The target is an ATPase AAA-type core domain-containing protein from Alphaproteobacteria.

Target sequence: MAAYESFASGPDYLSASHGEGFIDFFNERMSRQGLYILDEPESALSPQRQFDFLKLLRRIQRAGNGQVIMATHSPILMALPDADLWQIDSYSIHPVALEDTAHFRLYREFALYPHETVEAMIE

Starting minibinder sequence: MILYNEDNYVDDMEGLDKVTLKDGRPIIRLVLYPDYTEEDRELTRKVMNSLAKKYLEQKEKEKQ

Computed backbone of the complex, before any changes:
Amino acid sequence: MAAYESFASGPDYLSASHGEGFIDFFNERMSRQGLYILDEPESALSPQRQFDFLKLLRRIQRAGNGQVIMATHSPILMALPDADLWQIDSYSIHPVALEDTAHFRLYREFALYPHETVEAMIE
Amino acid sequence: MILYNEDNYVDDMEGLDKVTLKDGRPIIRLVLYPDYTEEDRELTRKVMNSLAKKYLEQKEKEKQ
């Protein structure tokens, strides 16, 4: 049976990490073949740390020694190359291109027209 | 919660059988925007557990 892994987010781990403890925990487990289920891992990560996390995922891809299943709201994490991107609706799951996601389109609009985008979204 | 729960899954979602699960290929779920509800979150958890179940079943078959 393949190993089932989860990462704890207890008070000690969160207070020590600010994201770094999470990355260190994941780094330590990367040498093992396993299944990693990550629910919104970006919630504890600054944007810079999200790029650091992508480096870890890229190493898993290259090593080929594990499967990661991840749910994310982050366009940064959605942009991982050579990975499958799927969208869930009430009755189906289907492949989607990053550029067709609502998350990417909102961030692109914000990056191009930040004040206009904010005015429209908070109206 | 990120723990695998083999009892909290979905069987009959269209497209689920088309997901390829193999080592080295992360799967990224995108939430529906703008109304991410608790119902959406629960559905996401069930889908993740279903994919995990499928992967584990494949790994068991590879050992035979």

All structures and binding effects described here are computed predictions that experiments would have to confirm.

## Candidate 1

The binder's Val19 rests against the target's Trp86 and Ile93, and its Asp23 hydrogen-bonds to target Gln33. If you tried tryptophan in place of Val19 and threonine in place of Asp23, both in a loop, what would you anticipate?

Result: A large predicted decline, so the starting design stays. No reliable binding position emerges. Tryptophan may be too bulky here, but either mutation could be responsible.

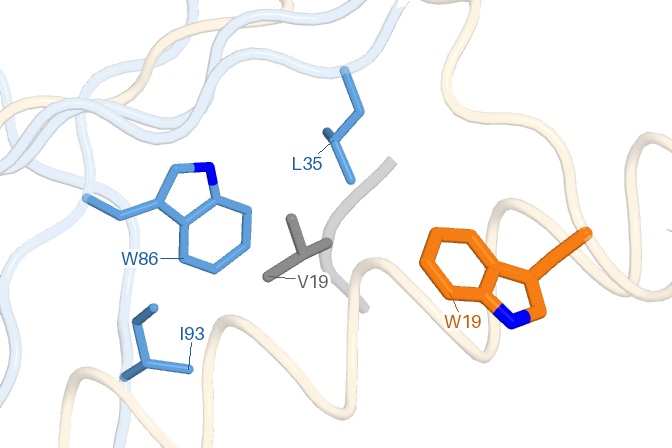
Tryptophan in place of Val19, overlaid on the earlier pose, with the old side chain gray, the new one orange, and target Leu35, Trp86 and Ile93 blue. Only one of the repeated predictions is pictured each time, with dashes for its possible hydrogen bonds; only those that persist from model to model count as bonds in the text.

## Candidate 2

The binder's loop residue Tyr33 only grazes target His103. Does glycine in place of Tyr33 render the binder less effective?

Result: No; it is predicted to be about equally effective, and the mutation is not adopted. Glycine also grazes His103, suggesting that the ring adds little to the interface.

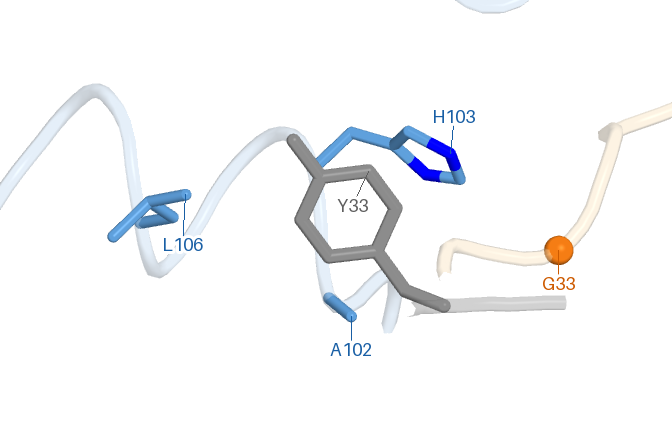
Glycine in place of Tyr33, near target Ala102, His103 and Leu106.

## Candidate 3

Binder Val19 contacts target Trp86 and Ile93, while Leu30, in the binder's strand, brushes target Thr72, Trp86 and Ile88. Could proline in place of Val19 and glutamate in place of Leu30 weaken the interaction?

Result: Yes, a severe weakening is predicted, and both are discarded. The binder cannot be placed with confidence. Proline may distort the loop, or glutamate may bring a charge into largely nonpolar surroundings.

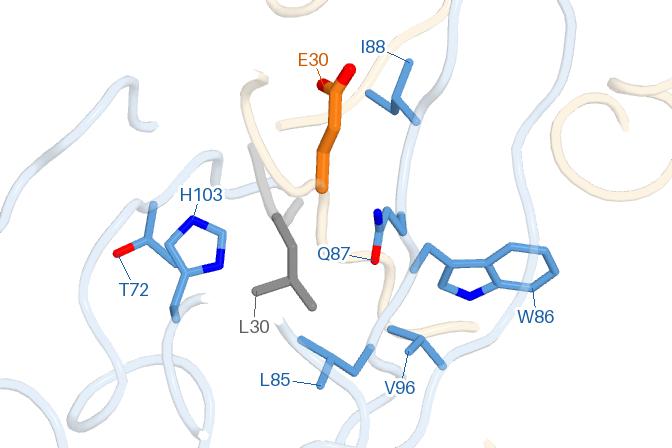
Glutamate in place of Leu30, overlaid on the earlier pose near target Thr72, Trp86 and Ile88.

## Candidate 4

In the binder's loops, Leu3 lightly touches target Ser6 and Arg25 forms a salt bridge with target Asp84. What would you anticipate from phenylalanine in place of Leu3 and tyrosine in place of Arg25?

Result: Essentially no change in predicted binding, so neither is kept. Phe3 hydrogen-bonds through its backbone to target Ser6, and Tyr25 leans on target Asp82. These contacts may offset the lost salt bridge.

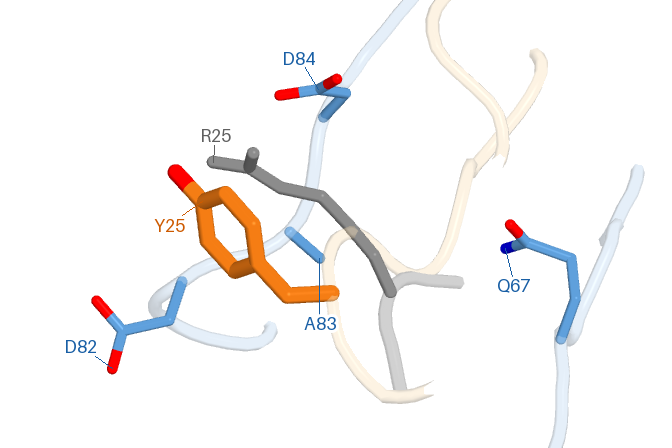
Tyrosine in place of Arg25, near target Asp82, Ala83 and Asp84.

## Candidate 5

The binder's strand residue Ile28 makes marginal contact with target Met70, Asp84 and Trp86. Does glycine in place of Ile28 render the binder less effective?

Result: Yes, it is predicted to be less effective, and Ile28 stays. Gly28 makes backbone hydrogen bonds with target Val68 and Met70, and nearby binder residues gain bonds too. However, the binder's helix loses the Arg45 salt bridge to target Asp39 and the Leu56 contact with target Leu35. Those losses, or glycine's flexibility, may outweigh the gains.

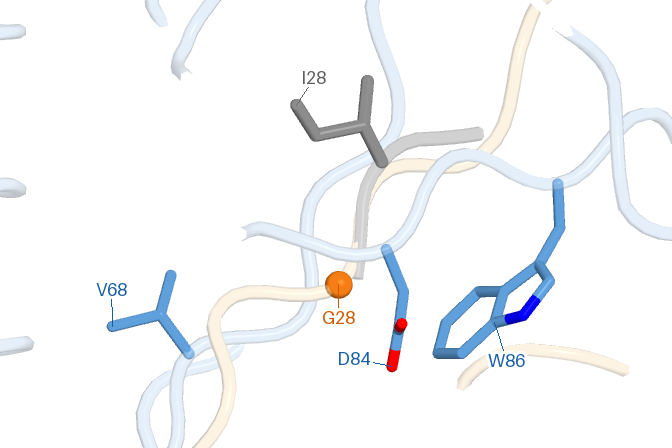
Glycine in place of Ile28, with the old binder overlaid on the new pose near target Val68, Asp84 and Trp86.

## Candidate 6

Binder Arg25 pairs with target Asp84, and Arg41, in the binder's helix, just reaches target Asp39. Could glutamate in place of Arg25 and methionine in place of Arg41 weaken the interaction?

Result: Yes, modelled binding weakens, and both arginines stay. Neither new residue holds a steady target contact. Removing positive charges near two aspartates, while adding a negative one, probably makes the surfaces less complementary.

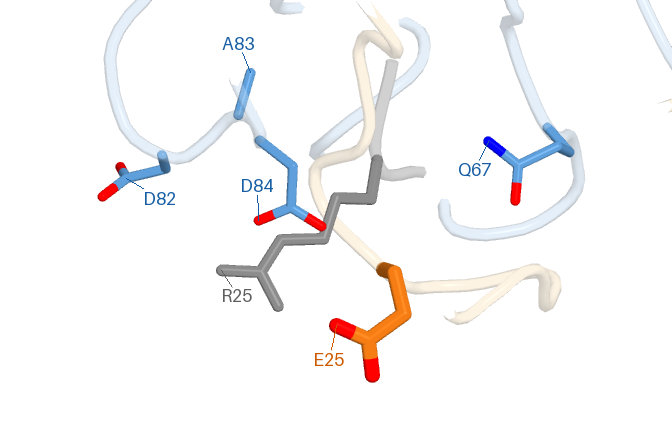
Glutamate in place of Arg25, near target Asp82 and Asp84.

## Candidate 7

In the binder's loops, Gly15 skims target Trp86 and Ile93, and Tyr36 lies against target His73. If you tried leucine in place of Gly15 and serine in place of Tyr36, what would you expect?

Result: A steep predicted decline, so neither is kept. The bound arrangement becomes uncertain. Leucine might disturb a bend that needs glycine, and serine might be too small to replace the ring's packing.

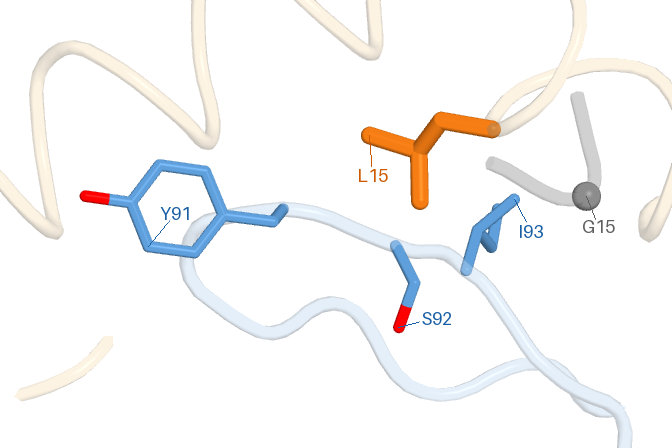
Leucine in place of Gly15, overlaid on the earlier pose near target Tyr91, Ser92 and Ile93.

## Candidate 8

The binder's loop residue Ile2 sits against target Asp39, and its Tyr33 grazes target His103. Does phenylalanine in place of Ile2, with glycine in place of Tyr33, render the binder less effective?

Result: No, it is predicted to be more effective, and this becomes the best design so far. Phe2 covers target Ile37 as well as Asp39, and Gly33 still grazes His103, though binder Met48 loses contact with target Met70. Since Gly33 alone makes little difference, the broader ring of Phe2 probably supplies the gain, although the two could cooperate.

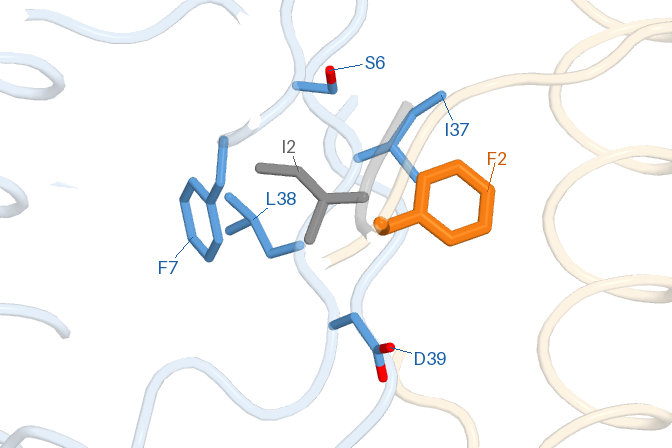
Phenylalanine in place of Ile2, near target Ile37, Leu38 and Asp39.

## Candidate 9

In the best design so far, Val19 touches target Trp86. The binder's strand residue Arg29 lies against target Met70, Met78, Ala83 and Leu85, and hydrogen-bonds to the target backbone at Leu77, Met78, Leu80 and Ala83. Could asparagine in place of Val19 and lysine in place of Arg29 weaken the interaction?

Result: Yes, computed binding is far weaker, and both are rejected. No dependable complex is predicted. Lysine keeps the charge but probably cannot reproduce arginine's fan of hydrogen bonds. Polar asparagine may also suit target Trp86 poorly.

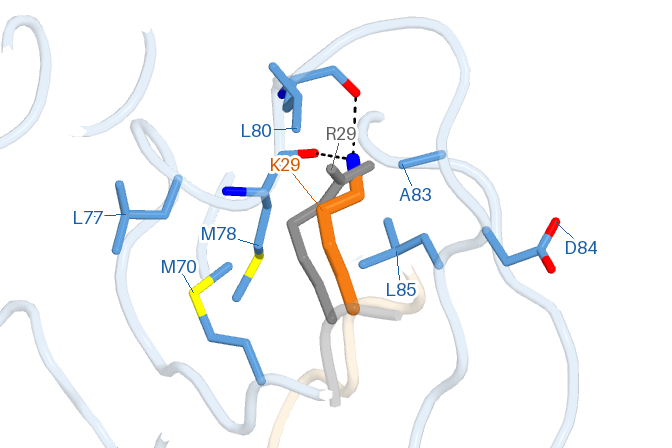
Lysine in place of Arg29, near target Leu77, Met78, Leu80 and Ala83.

## Candidate 10

The binder's strand residue Val31 contacts target Met78, Leu85 and Gln87, and pairs its backbone with target Trp86 and Ile88. If you tried tyrosine in place of Val31, what would you anticipate?

Result: A predicted improvement, and Tyr31 is carried forward. It preserves the backbone pairing and gives up Leu85 while reaching target His73, Thr101 and His103. It also hydrogen-bonds to the target's Ala102 and His103 backbones and the His103 side chain. A ring with a polar tip seems to suit this partly polar pocket.

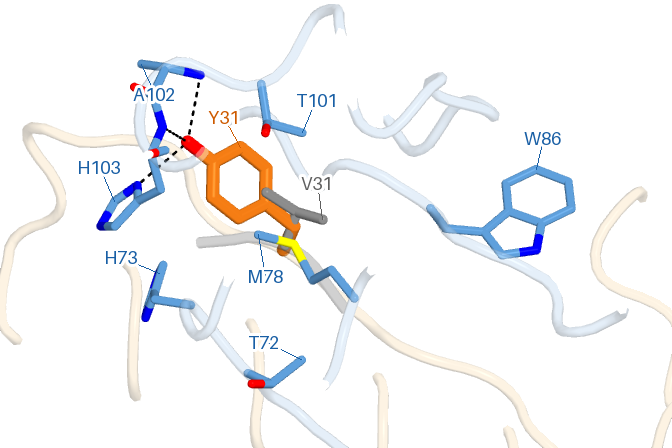
Tyrosine in place of Val31, near target His73, Thr101, Ala102 and His103.

## Candidate 11

Two binder loop residues make only faint contacts: Met1 with target Ser6 through Ser9, and Thr20 with target Asp84. Does glutamine in place of Met1, with tyrosine in place of Thr20, render the binder less effective?

Result: Yes, far less effective in the prediction, so both are dropped. Gln1 has no stable contact, and Tyr20 merely brushes target Leu35, Gln67 and Ile69. Elsewhere, the binder gains packing against target Ile69 but loses its Tyr4 contact with target Ile37 and its Arg41 salt bridge to target Asp39. The local contacts do not explain so large a decline.

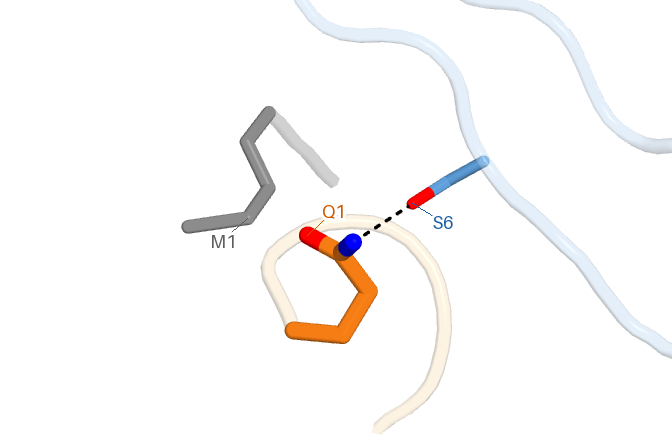
Glutamine in place of Met1, with the old binder overlaid on the new pose near target Ser6.

## Candidate 12

The binder's loop residue Leu16 touches target Ile93. Its Leu30 touches target Ile88 and pairs its backbone with target Met70 and Thr72. Could isoleucine in place of Leu16 and phenylalanine in place of Leu30 weaken the interaction?

Result: Unlikely; predicted binding stays similar, and the leucines remain. Both replacements preserve those contacts, and Phe30 adds target Ile69 and Trp86. These sites appear to tolerate other hydrophobic shapes, but extra contacts need not bring a gain.

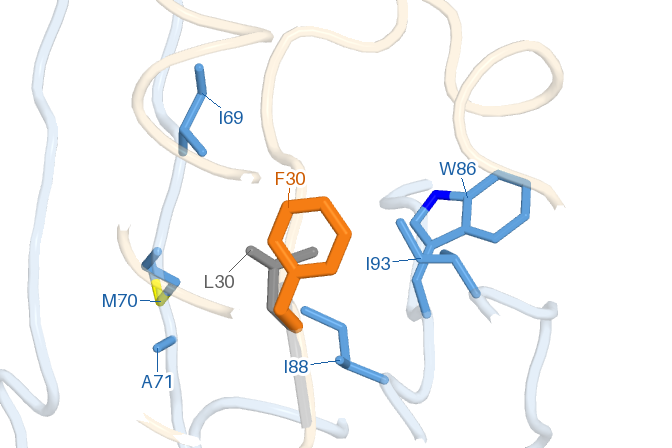
Phenylalanine in place of Leu30, near target Ile69, Trp86 and Ile88.

## Candidate 13

Just before the binder's strand, Pro26 nestles against target Ile60 and Gln61, its backbone bonding to target Gln67 and Val68. In the binder's helix, Leu51 meets target Ile69. What would you anticipate from isoleucine in place of Pro26 and tyrosine in place of Leu51?

Result: A large computed decline, and neither is kept. Ile26 retains only the Gln67 bond, while Tyr51 meets target Ile93 instead of Ile69. Binder Leu16 loses its own Ile93 contact. The loop may need proline's rigidity, or tyrosine may displace neighboring side chains.

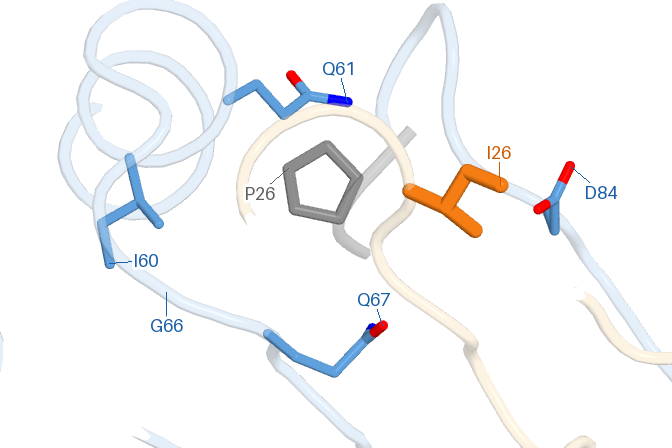
Isoleucine in place of Pro26, near target Ile60, Gln61 and Gln67.

## Candidate 14

Binder Tyr31 contacts target Met78 and hydrogen-bonds to target Ala102 and His103, while the binder's helix residue Val47 rests on target Ile88. Does tryptophan in place of Tyr31, with proline in place of Val47, render the binder less effective?

Result: Yes, it is predicted to be much less effective, and both are discarded. Trp31 keeps the strand pairing but loses Met78 and the bonds to Ala102 and His103. Pro47 still touches Ile88, yet proline tends to disrupt helices, so either mutation could be costly.

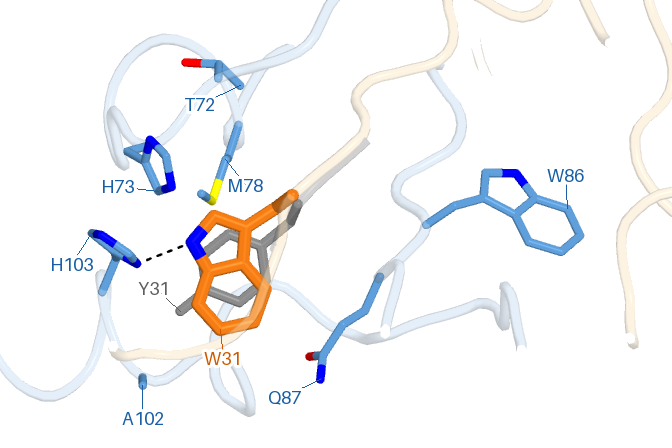
Tryptophan in place of Tyr31, near target His73, Met78, Ala102 and His103.

## Candidate 15

In the binder's helix, Leu43 and Thr44 both contact target Ile88, and Leu43 also meets target Ser90. Could glutamine in place of Leu43 and tyrosine in place of Thr44 weaken the interaction?

Result: Yes, weaker binding is predicted, so neither is adopted. Gln43 hydrogen-bonds to the Ser90 backbone, while Tyr44 bonds to target Asp39 and touches target Ala71. Both leave Ile88, and binder Pro26 and Ile27 lose target Ile60. The new polar contacts apparently fail to repay the lost hydrophobic packing.

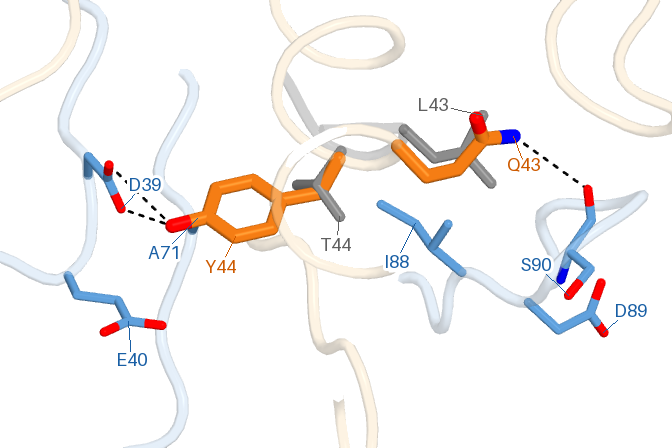
Tyrosine in place of Thr44 and glutamine in place of Leu43, near target Asp39, Ala71, Ile88 and Ser90.

## Candidate 16

In the binder's long loop, Met13 lies along target Tyr91, Ser92 and Ile93, and Leu21 scarcely reaches target Gln67. If you tried phenylalanine in place of both Met13 and Leu21, what would you anticipate?

Result: An improvement in predicted binding, and both join the best design so far. Phe13 adds target Ile88 and Ser90 to the earlier contacts, and Phe21 settles against Gln67, although binder Arg41 loses its salt bridge. The rings probably cover the surface more fully, but their separate contributions are unknown.

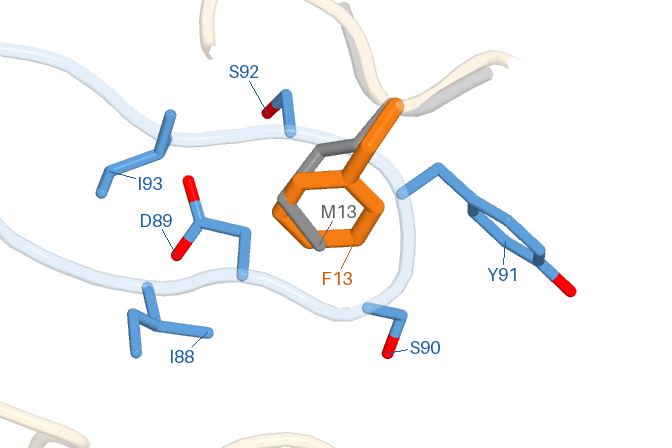
Phenylalanine in place of Met13, near target Ile88, Ser90, Tyr91 and Ile93.

## Candidate 17

Binder Leu3 grazes target Ser6, and binder Tyr31 hydrogen-bonds to target Ala102 and His103. Does tyrosine in place of Leu3, with phenylalanine in place of Tyr31, render the binder less effective?

Result: Yes, it is modelled as less effective, and neither is kept. Tyr3 still only grazes Ser6. Phe31 packs extensively and keeps the strand pairing but loses the side-chain hydrogen bonds, making the missing hydroxyl the likelier cause.

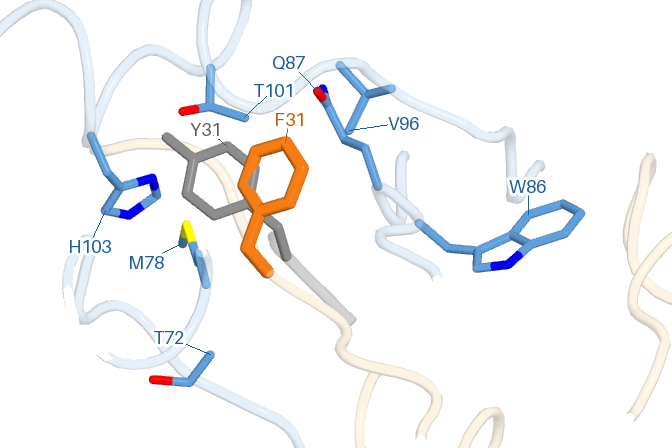
Phenylalanine in place of Tyr31, near target Met78, Val96, Thr101 and His103.

## Candidate 18

The binder's loop residue Gly15 lightly touches target Trp86 and Ile93. Could alanine in place of Gly15 weaken the interaction?

Result: Yes, it is predicted to weaken it, and glycine stays. Ala15 sits against Ile93, but binder Phe13 loses target Ser90. Even a methyl group may shift this loop unfavorably, consistent with the decline when leucine occupies this position in Candidate 7.

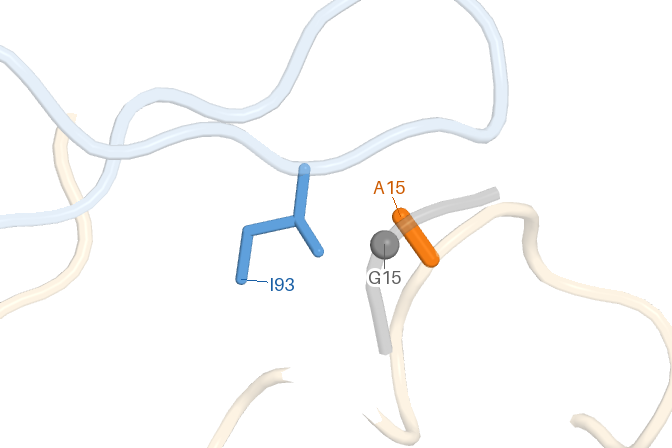
Alanine in place of Gly15, beside target Ile93.

## Candidate 19

Along the binder's helix, Leu43 contacts target Ile88 and Ser90, and Leu51 contacts target Ile69. What would you anticipate from tyrosine in place of Leu43 and arginine in place of Leu51?

Result: A sharp predicted decline, so both leucines stay. The binder has no convincing placement. Arginine may bury a charge against Ile69, and tyrosine may crowd the surface around Ile88.

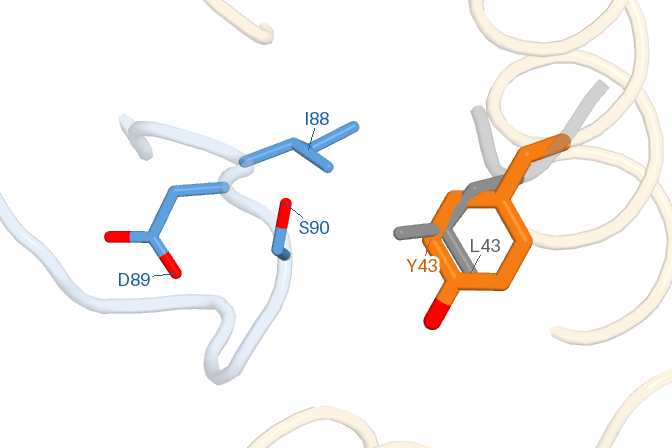
Tyrosine in place of Leu43, near target Ile88, Asp89 and Ser90.

## What the predictions favor

The best design overall is Candidate 16, predicted to bind far better than the start. It carries the new residues Phe2, Phe13, Phe21, Tyr31 and Gly33.

Final sequence: MFLYNEDNYVDDFEGLDKVTFKDGRPIIRLYLGPDYTEEDRELTRKVMNSLAKKYLEQKEKEKQ

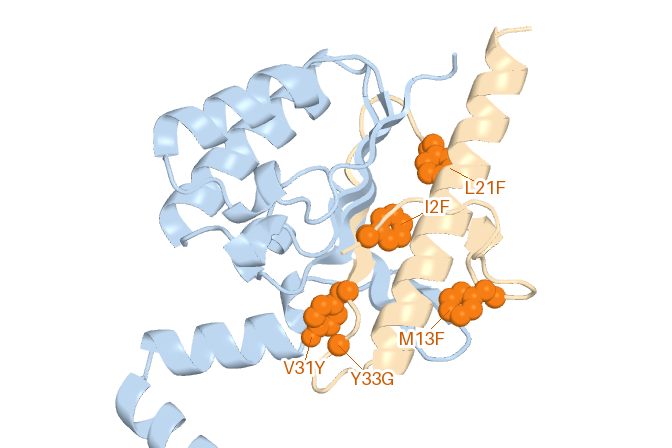
The final complex, with the target pale blue, the binder pale orange, and side chains that differ from the start as orange spheres.

The predictions favor a binder strand, residues 27 to 31, that pairs its backbone with target Val68, Met70 and Thr72 on one side and Asp84, Trp86 and Ile88 on the other. From this strand, Arg29 hydrogen-bonds to the target backbone around Met78, and Tyr31 offers both a ring and a hydroxyl near target His103.

Around the strand, they favor hydrophobic cover: Phe2 on target Ile37, Phe13 and Leu16 on target Ile93, and a compact Val19 on target Trp86. The binder's helix sets Leu43, Thr44 and Val47 against target Ile88, and Leu51 against target Ile69. Binder Arg25 and Arg45 complement target Asp84 and Asp39, though position 25 appears to tolerate tyrosine.

Single mutations argue against enlarging binder Gly15 or reducing Ile28 to glycine. Paired mutations, where blame is less certain, argue against replacing binder Val19, Pro26, Arg29 or Tyr31, putting proline in the helix, placing negative charge near target Asp84, or trading hydrophobic packing at target Ile69 and Ile88 for polar or charged groups.